Q: Which surface does this nanobody cover on its target, a Halarcobacter protein containing a regulator of ribonuclease activity B domain?

Target: MEKNIKKFFNETAKENNLNLNNKLSWGFYFSHKQSDNLQEAKNLLDPNRYSSSEIIFENKTYYLCVEEISVHNVDSLYNRCKEFQTLAEKLHINSFDGFDVEEIAVS

Starting binder: QVQLQESGGGLVQPGGSLRLSCAASGSDFSDYSMGWYRQPPGKQREWVATIKFYGYTKYADSVKGRFAISRDNAKNTVYLQMNDLKPEDTAVYYCNARYYSSYSWGQGTQVTVSS

A model of the two together, with the target as the first chain:
Amino acid sequence: MEKNIKKFFNETAKENNLNLNNKLSWGFYFSHKQSDNLQEAKNLLDPNRYSSSEIIFENKTYYLCVEEISVHNVDSLYNRCKEFQTLAEKLHINSFDGFDVEEIAVS
Amino acid sequence: QVQLQESGGGLVQPGGSLRLSCAASGSDFSDYSMGWYRQPPGKQREWVATIKFYGYTKYADSVKGRFAISRDNAKNTVYLQMNDLKPEDTAVYYCNARYYSSYSWGQGTQVTVSS
Repeated sequence: MEKNIKKFFNETAKENNLNLNNKLSWGFYFSHKQSDNLQEAKNLLDPNRYSSSEIIFENKTYYLCVEEISVHNVDSLYNRCKEFQTLAEKLHINSFDGFDVEEIAVS
Repeated sequence: QVQLQESGGGLVQPGGSLRLSCAASGSDFSDYSMGWYRQPPGKQREWVATIKFYGYTKYADSVKGRFAISRDNAKNTVYLQMNDLKPEDTAVYYCNARYYSSYSWGQGTQVTVSS
């Protein structure tokens, strides 16, 4: 986890000319065989921090898809991913799958 | 890692339409979230539209209602249907694929909207 985050900030962002000083859309993903545990996780999310949280069903798998519009650095992203990993373990969710990021126009 | 090639750009009059395609090669296309970005002349690259690996779509405010992103996983292709085109839509359009911390970009296709 931490090695992949450091690689993202030190290599991937530079290679793709991502401006990490801008607010970006950070996606966080959980996967599970049923929706109930994901709904419990969704209900525990801070409603003021996340711009969206949606449960979807695709390819026989349920996903909880969380979006945060913010600025992150290595430490803050690591702490967020650890928080979600711990939440997945606590709620017996099959997997916290990780993060992605995209540039968006945000005011 | 996936390789991307855009097509479908060209010259079009205001009010016209174009459909951009982005063909992906490599494995696991259905795992990738796909996006369209554009770089207007003399300006920084800006986000246009996203289609998530699970089908959810998002659009920049400037293109909502005029542009539609879609994907065909069987053909390893993402599309951008652009309707009611305006001179301010003139840009090089880039396809982007991402899978966690992995990023891939196409070479770009020029769209010019001019009378």

A: It covers several strands bearing aromatic and acidic side chains, a neighbouring helix and the C-terminal tail. Every structure and binding effect described here is a computed prediction rather than a measurement. Numbering runs sequentially along each chain, not by an antibody scheme. Each mutant is compared with the baseline, the best design so far.

Q: Following Ser101Arg in CDR3, how does the binder compare with the start?

A: It is predicted to bind worse, and is not kept. Ser101 rests against target Phe8 and hydrogen-bonds through its backbone to target Thr12. The mutant cannot be placed reliably; a long, charged side chain may fit poorly against this helix.

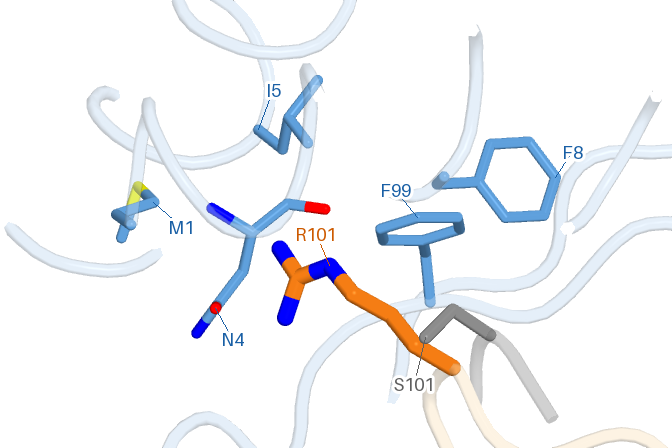
Ser101Arg near target Phe8 and Phe99, with the old side chain gray, the new one orange and target residues blue. Dashes in these pictures mark polar contacts in a single prediction; the text goes by what most predictions agree on, which may be fewer bonds.

Q: Does Lys58Arg in CDR2 damage the interface?

A: No, predicted binding holds, and the baseline stays. Lys58 hydrogen-bonds to target Ser25 and forms salt bridges with target Glu67 and Glu102. Arginine keeps only the Glu67 bridge, so retaining the positive charge may be enough.

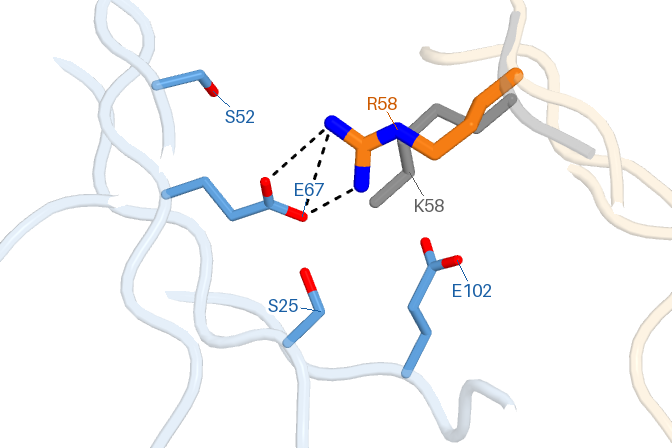
Lys58Arg with target Ser25, Glu67 and Glu102.

Q: Is Ser101Lys/Tyr103Phe in CDR3 expected to increase affinity?

A: No, a large decrease is expected, so both are dropped. Tyr103 lies against the target's helix and hydrogen-bonds to the backbone of target Val101. Phenylalanine lacks its hydroxyl, and lysine again puts a long cation at 101. With no dependable model of the complex, neither mutation can be singled out.

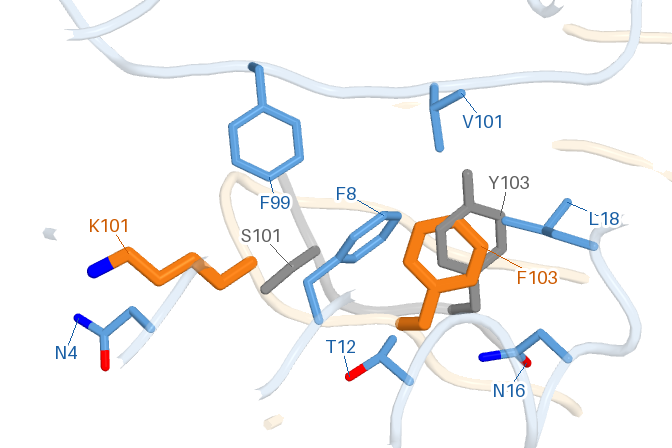
Ser101Lys/Tyr103Phe with target Phe8, Thr12, Asn16 and Val101.

Q: How does Lys58Glu compare with the baseline?

A: Predicted binding is weaker, and the lysine stays. Its hydrogen bond and salt bridges give way to a negative charge close to target Glu102, which probably repels it.

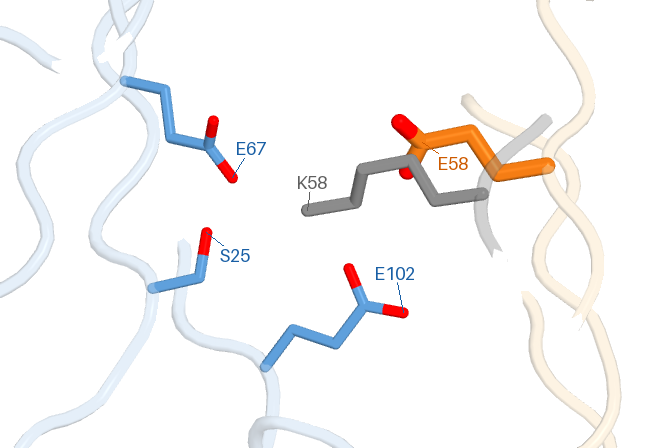
Lys58Glu with target Ser25, Glu67 and Glu102.

Q: Does Tyr100Asn in CDR3 harm the interface?

A: No, it is predicted to help, and becomes the baseline. Tyr100 lies along target Asp97, Gly98 and Phe99. Asparagine concentrates on Phe99, hydrogen-bonding to its backbone through both main chain and side chain, while binder Ser33 and Lys52 gain contacts with target Asp100. Closer pairing with this strand may explain the gain.

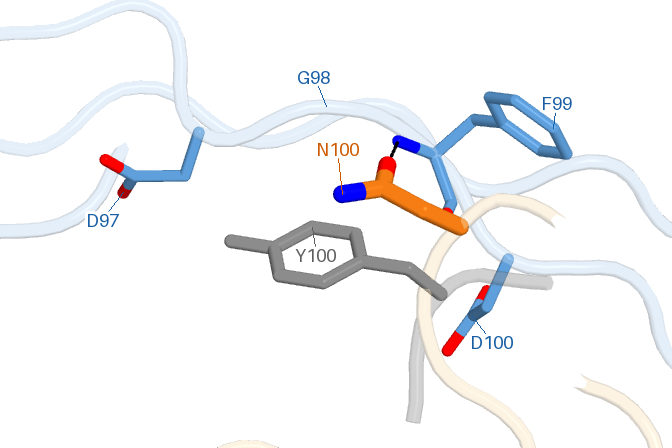
Tyr100Asn with target Asp97, Gly98, Phe99 and Asp100.

Q: Should Tyr56Lys in CDR2 raise affinity?

A: No, a decrease is expected, and it is set aside. Tyr56 has no lasting contact with the target. Lysine gains a salt bridge to target Glu54, but binder Tyr54 loses its packing on target Tyr63, which may offset the bridge.

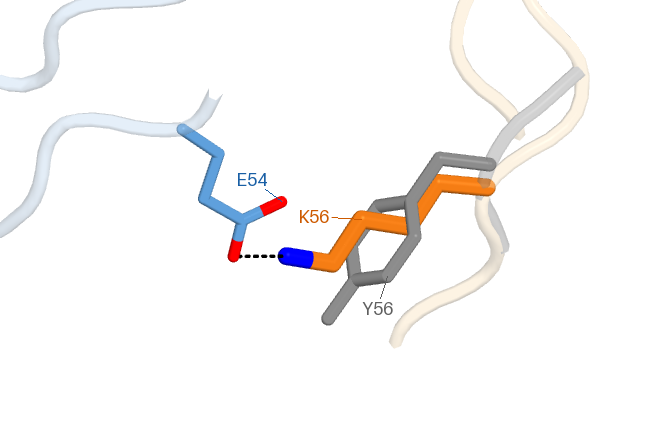
Tyr56Lys with target Glu54.

Q: Following Ser33Leu/Lys58Arg, in CDR1 and CDR2, how does the binder fare?

A: It is predicted to bind better, and both mutations are carried forward. Leu33 trades serine's hydrogen bond to target Asp100 for packing on Asp100 and Glu102. Arg58 keeps the bridge to target Glu102, adds one to Glu67 and leans on Ile104. The binder shifts, bringing framework Trp47 onto the target's tail. Lys58Arg alone was neutral on an earlier baseline, but leucine is never tested alone, so credit belongs to the pair.

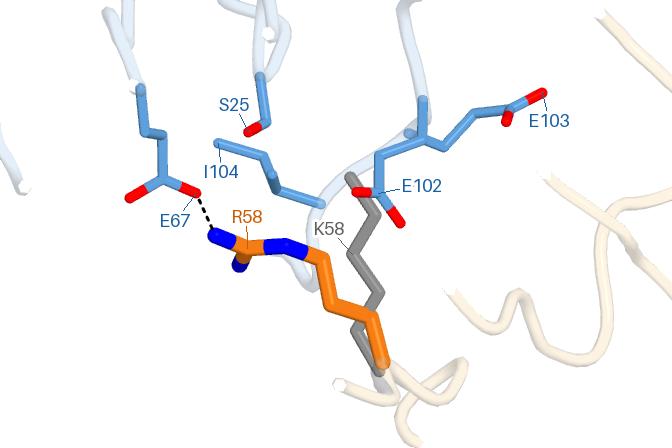
Lys58Arg with target Glu67, Glu102 and Ile104, the old binder overlaid on the new pose.

Q: Does the reversion Asn100Tyr damage the interface?

A: No, binding is predicted to benefit, and tyrosine returns to the baseline. Asparagine's hydrogen bonds to target Phe99 go, but the ring covers target Asp97, Gly98 and Phe99 and now also reaches Tyr29. The shifted binder may offer it a better seat, which would explain the reversed preference.

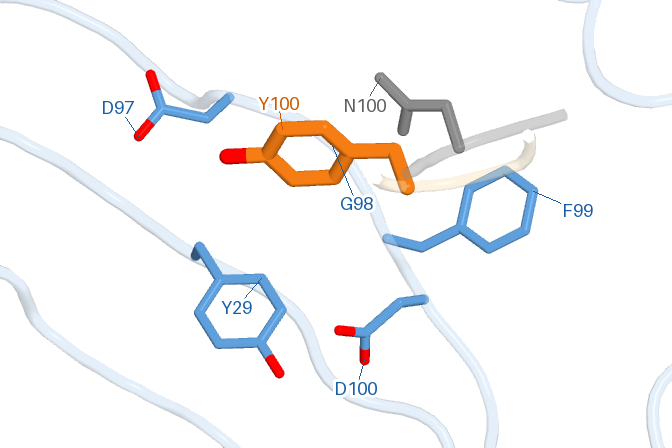
Asn100Tyr with target Tyr29, Asp97, Gly98 and Phe99.

Q: Is Arg58Tyr expected to increase affinity?

A: No, a steep drop is expected, so arginine remains. Tyrosine cannot replace the salt bridges to target Glu67 and Glu102, and the mutant has no trustworthy placement. Together with the glutamate result, this suggests that the site needs a positive charge.

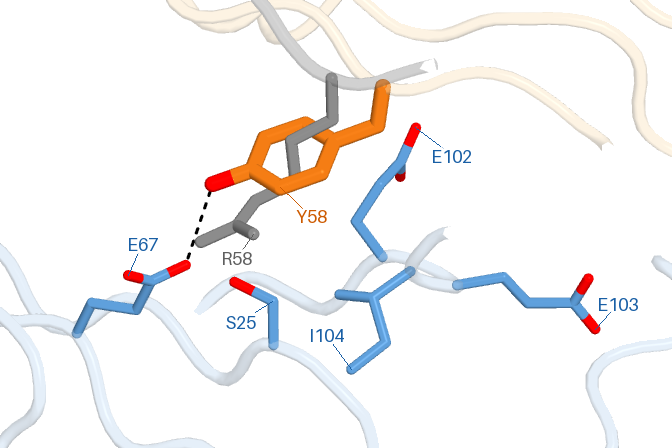
Arg58Tyr with target Glu67, Glu102 and Ile104.

Q: How does Asp31Val in CDR1 compare with the baseline?

A: Predicted binding improves, and valine is adopted. Asp31 only grazes target Asn59, whereas valine packs against target Tyr63. Binder Phe53 also exchanges target Ile56 for Cys65. A nonpolar group probably suits this aromatic patch better than a carboxylate facing an acidic target.

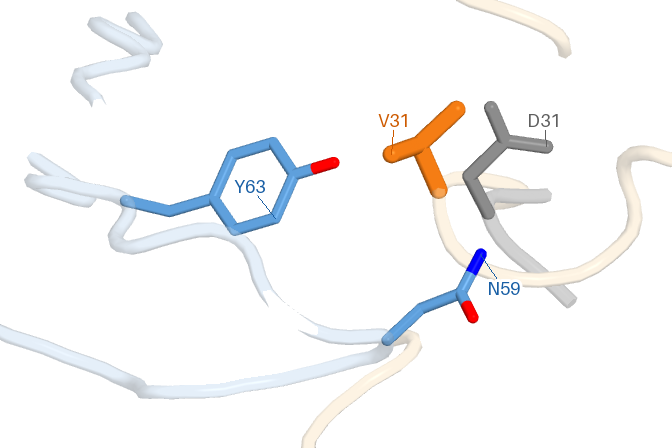
Asp31Val with target Asn59 and Tyr63.

Q: Does Phe53Ser in CDR2 hurt the interface?

A: Yes, predicted binding suffers badly, and the mutant is discarded. Phe53 nestles among target Tyr29, Glu58, Tyr63 and Cys65. Serine is presumably too small and polar to fill that space, and the modelled complex becomes uncertain.

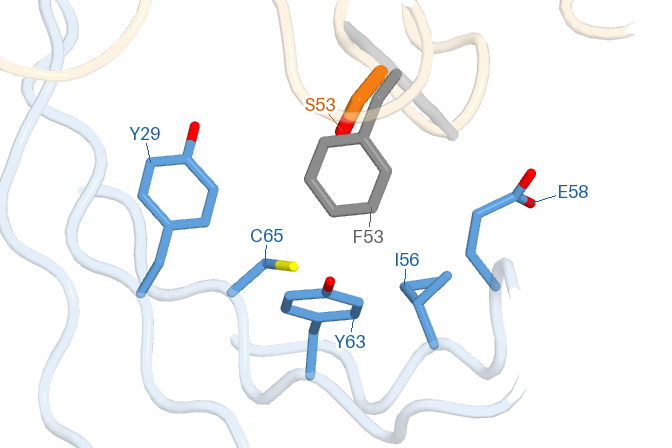
Phe53Ser with target Tyr29, Tyr63 and Cys65, the mutant overlaid on the earlier design's pose.

Q: Should Leu33His strengthen binding?

A: No, a large loss is expected, and leucine stays. Histidine replaces the packing on target Asp100 and Glu102 with hydrogen bonds to target Tyr29 and Asp100. However, binder Lys52 loses its own bond to Tyr29, and binder Val31 leaves target Tyr63. The new bonds may come at their neighbours' expense.

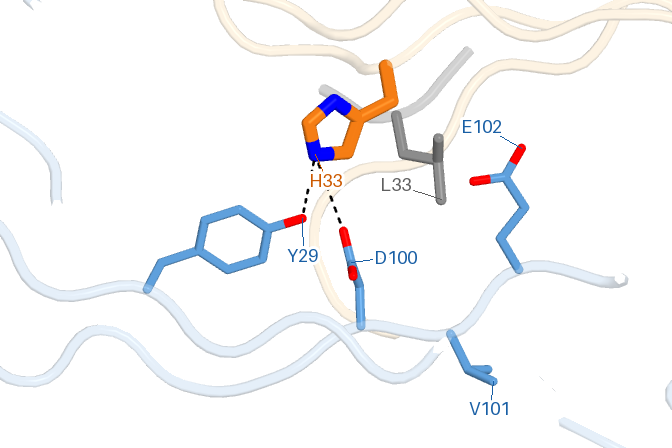
Leu33His with target Tyr29, Asp100 and Glu102.

Q: Following Tyr100Val, how does the binder compare?

A: It is predicted to bind far worse, so the baseline stands. Valine gains a backbone hydrogen bond with target Phe99 but gives up target Tyr29, Asp97 and Gly98, and binder Val31 and Phe53 lose some packing. It offers neither tyrosine's reach nor asparagine's side-chain hydrogen bond, which may be why it falls short.

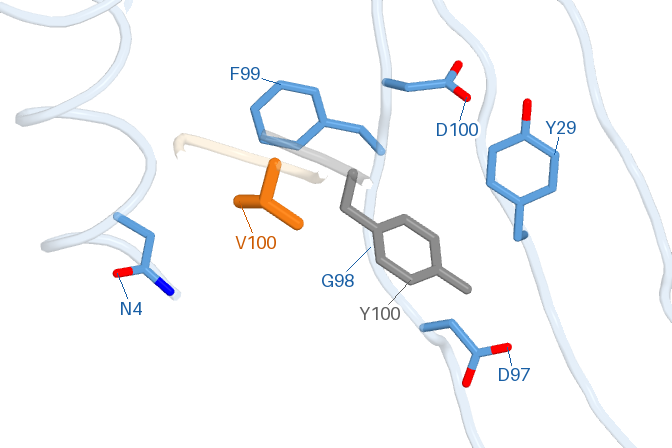
Tyr100Val with target Tyr29, Asp97, Gly98 and Phe99.

Q: Does Tyr56Lys damage the interface on the present baseline?

A: No, it is predicted to help, and joins the baseline. Tyr56 just brushes target Glu67, while lysine forms a salt bridge with it and hydrogen-bonds to target Ser52, at no cost elsewhere. Earlier it reached target Glu54 instead, so its value seems to depend on how the binder sits.

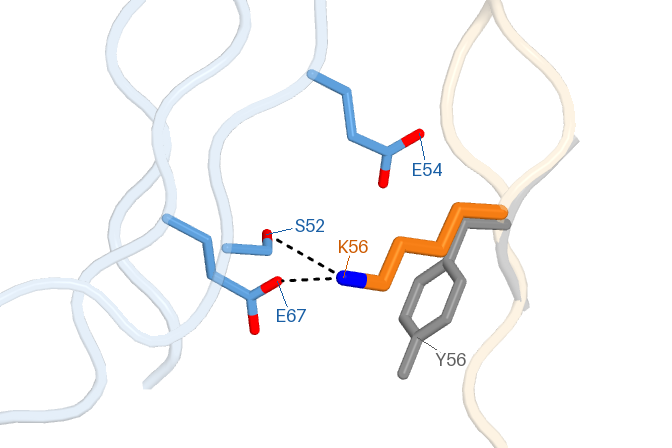
Tyr56Lys with target Ser52, Glu54 and Glu67.

Q: Is Tyr59His/Arg98Ala, in CDR2 and CDR3, expected to increase affinity?

A: No, a decrease is expected, and neither is kept. Either residue at 59 hardly meets target Ala105. Alanine loses Arg98's salt bridge to target Glu103 and its hydrogen bond to the backbone of target Val101, and framework Tyr37 also lets go of Glu103. The contacts point to position 98, though this mutant cannot separate the two.

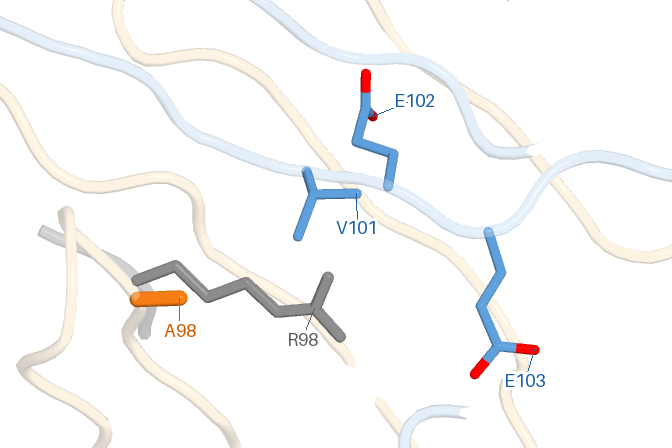
Arg98Ala with target Val101, Glu102 and Glu103.

Q: How does Arg98Leu compare with the baseline?

A: Predicted binding is weaker, so arginine stays. Leucine packs on target Asp100 but loses the same polar bonds as alanine, and binder Tyr37 again parts from target Glu103. Nonpolar bulk apparently cannot replace arginine's charge and hydrogen bonding.

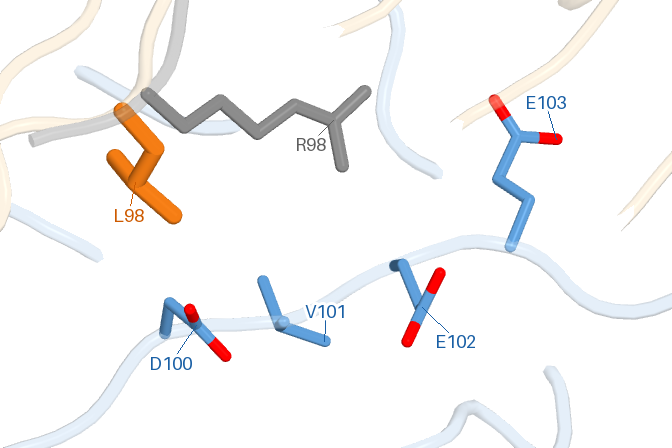
Arg98Leu with target Asp100, Val101 and Glu103.

Q: Which design comes out best overall?

A: The one carrying Asp31Val/Ser33Leu/Tyr56Lys/Lys58Arg, with Tyr100 restored. It is predicted to bind far better than the start, and its interface is modelled with confidence.

Final binder: QVQLQESGGGLVQPGGSLRLSCAASGSDFSVYLMGWYRQPPGKQREWVATIKFYGKTRYADSVKGRFAISRDNAKNTVYLQMNDLKPEDTAVYYCNARYYSSYSWGQGTQVTVSS

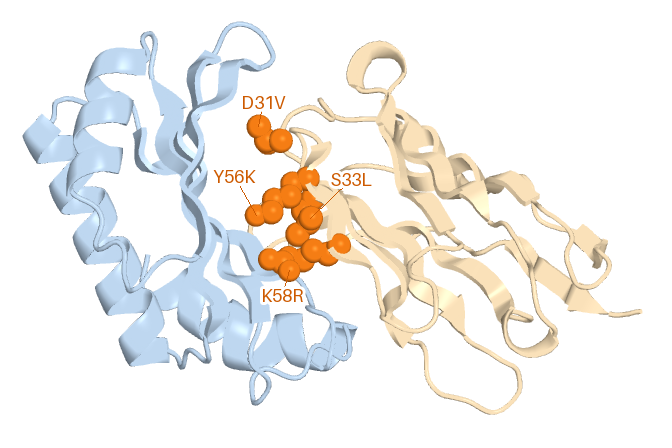
The final complex, with the target pale blue, the binder pale orange and side chains that differ from the start as orange spheres.

Q: What does this target want from a binder?

A: The predictions favor positive charges facing its acidic residues: binder Arg58, or lysine, near target Glu67 and Glu102, Arg98 at target Glu103 and, in the final arrangement, Lys56 at target Glu67. They also favor nonpolar cover for the strands, with Phe53 and Val31 on the patch around target Tyr63, Tyr100 reaching from target Tyr29 to Phe99, and Leu33, alongside Arg58, over target Asp100 and Glu102. Against the helix, the best design keeps a small Ser101 and an aromatic Tyr103. Binder Lys52 and framework Tyr37 and Trp47 also contribute contacts, but are never varied.

The predictions disfavor long cations at 101, glutamate or tyrosine at 58, serine at 53, histidine at 33, valine at 100 and leucine at 98. A new hydrogen bond or salt bridge does not guarantee a predicted gain, and positions 56 and 100 show that a mutation is worth revisiting once the binder shifts.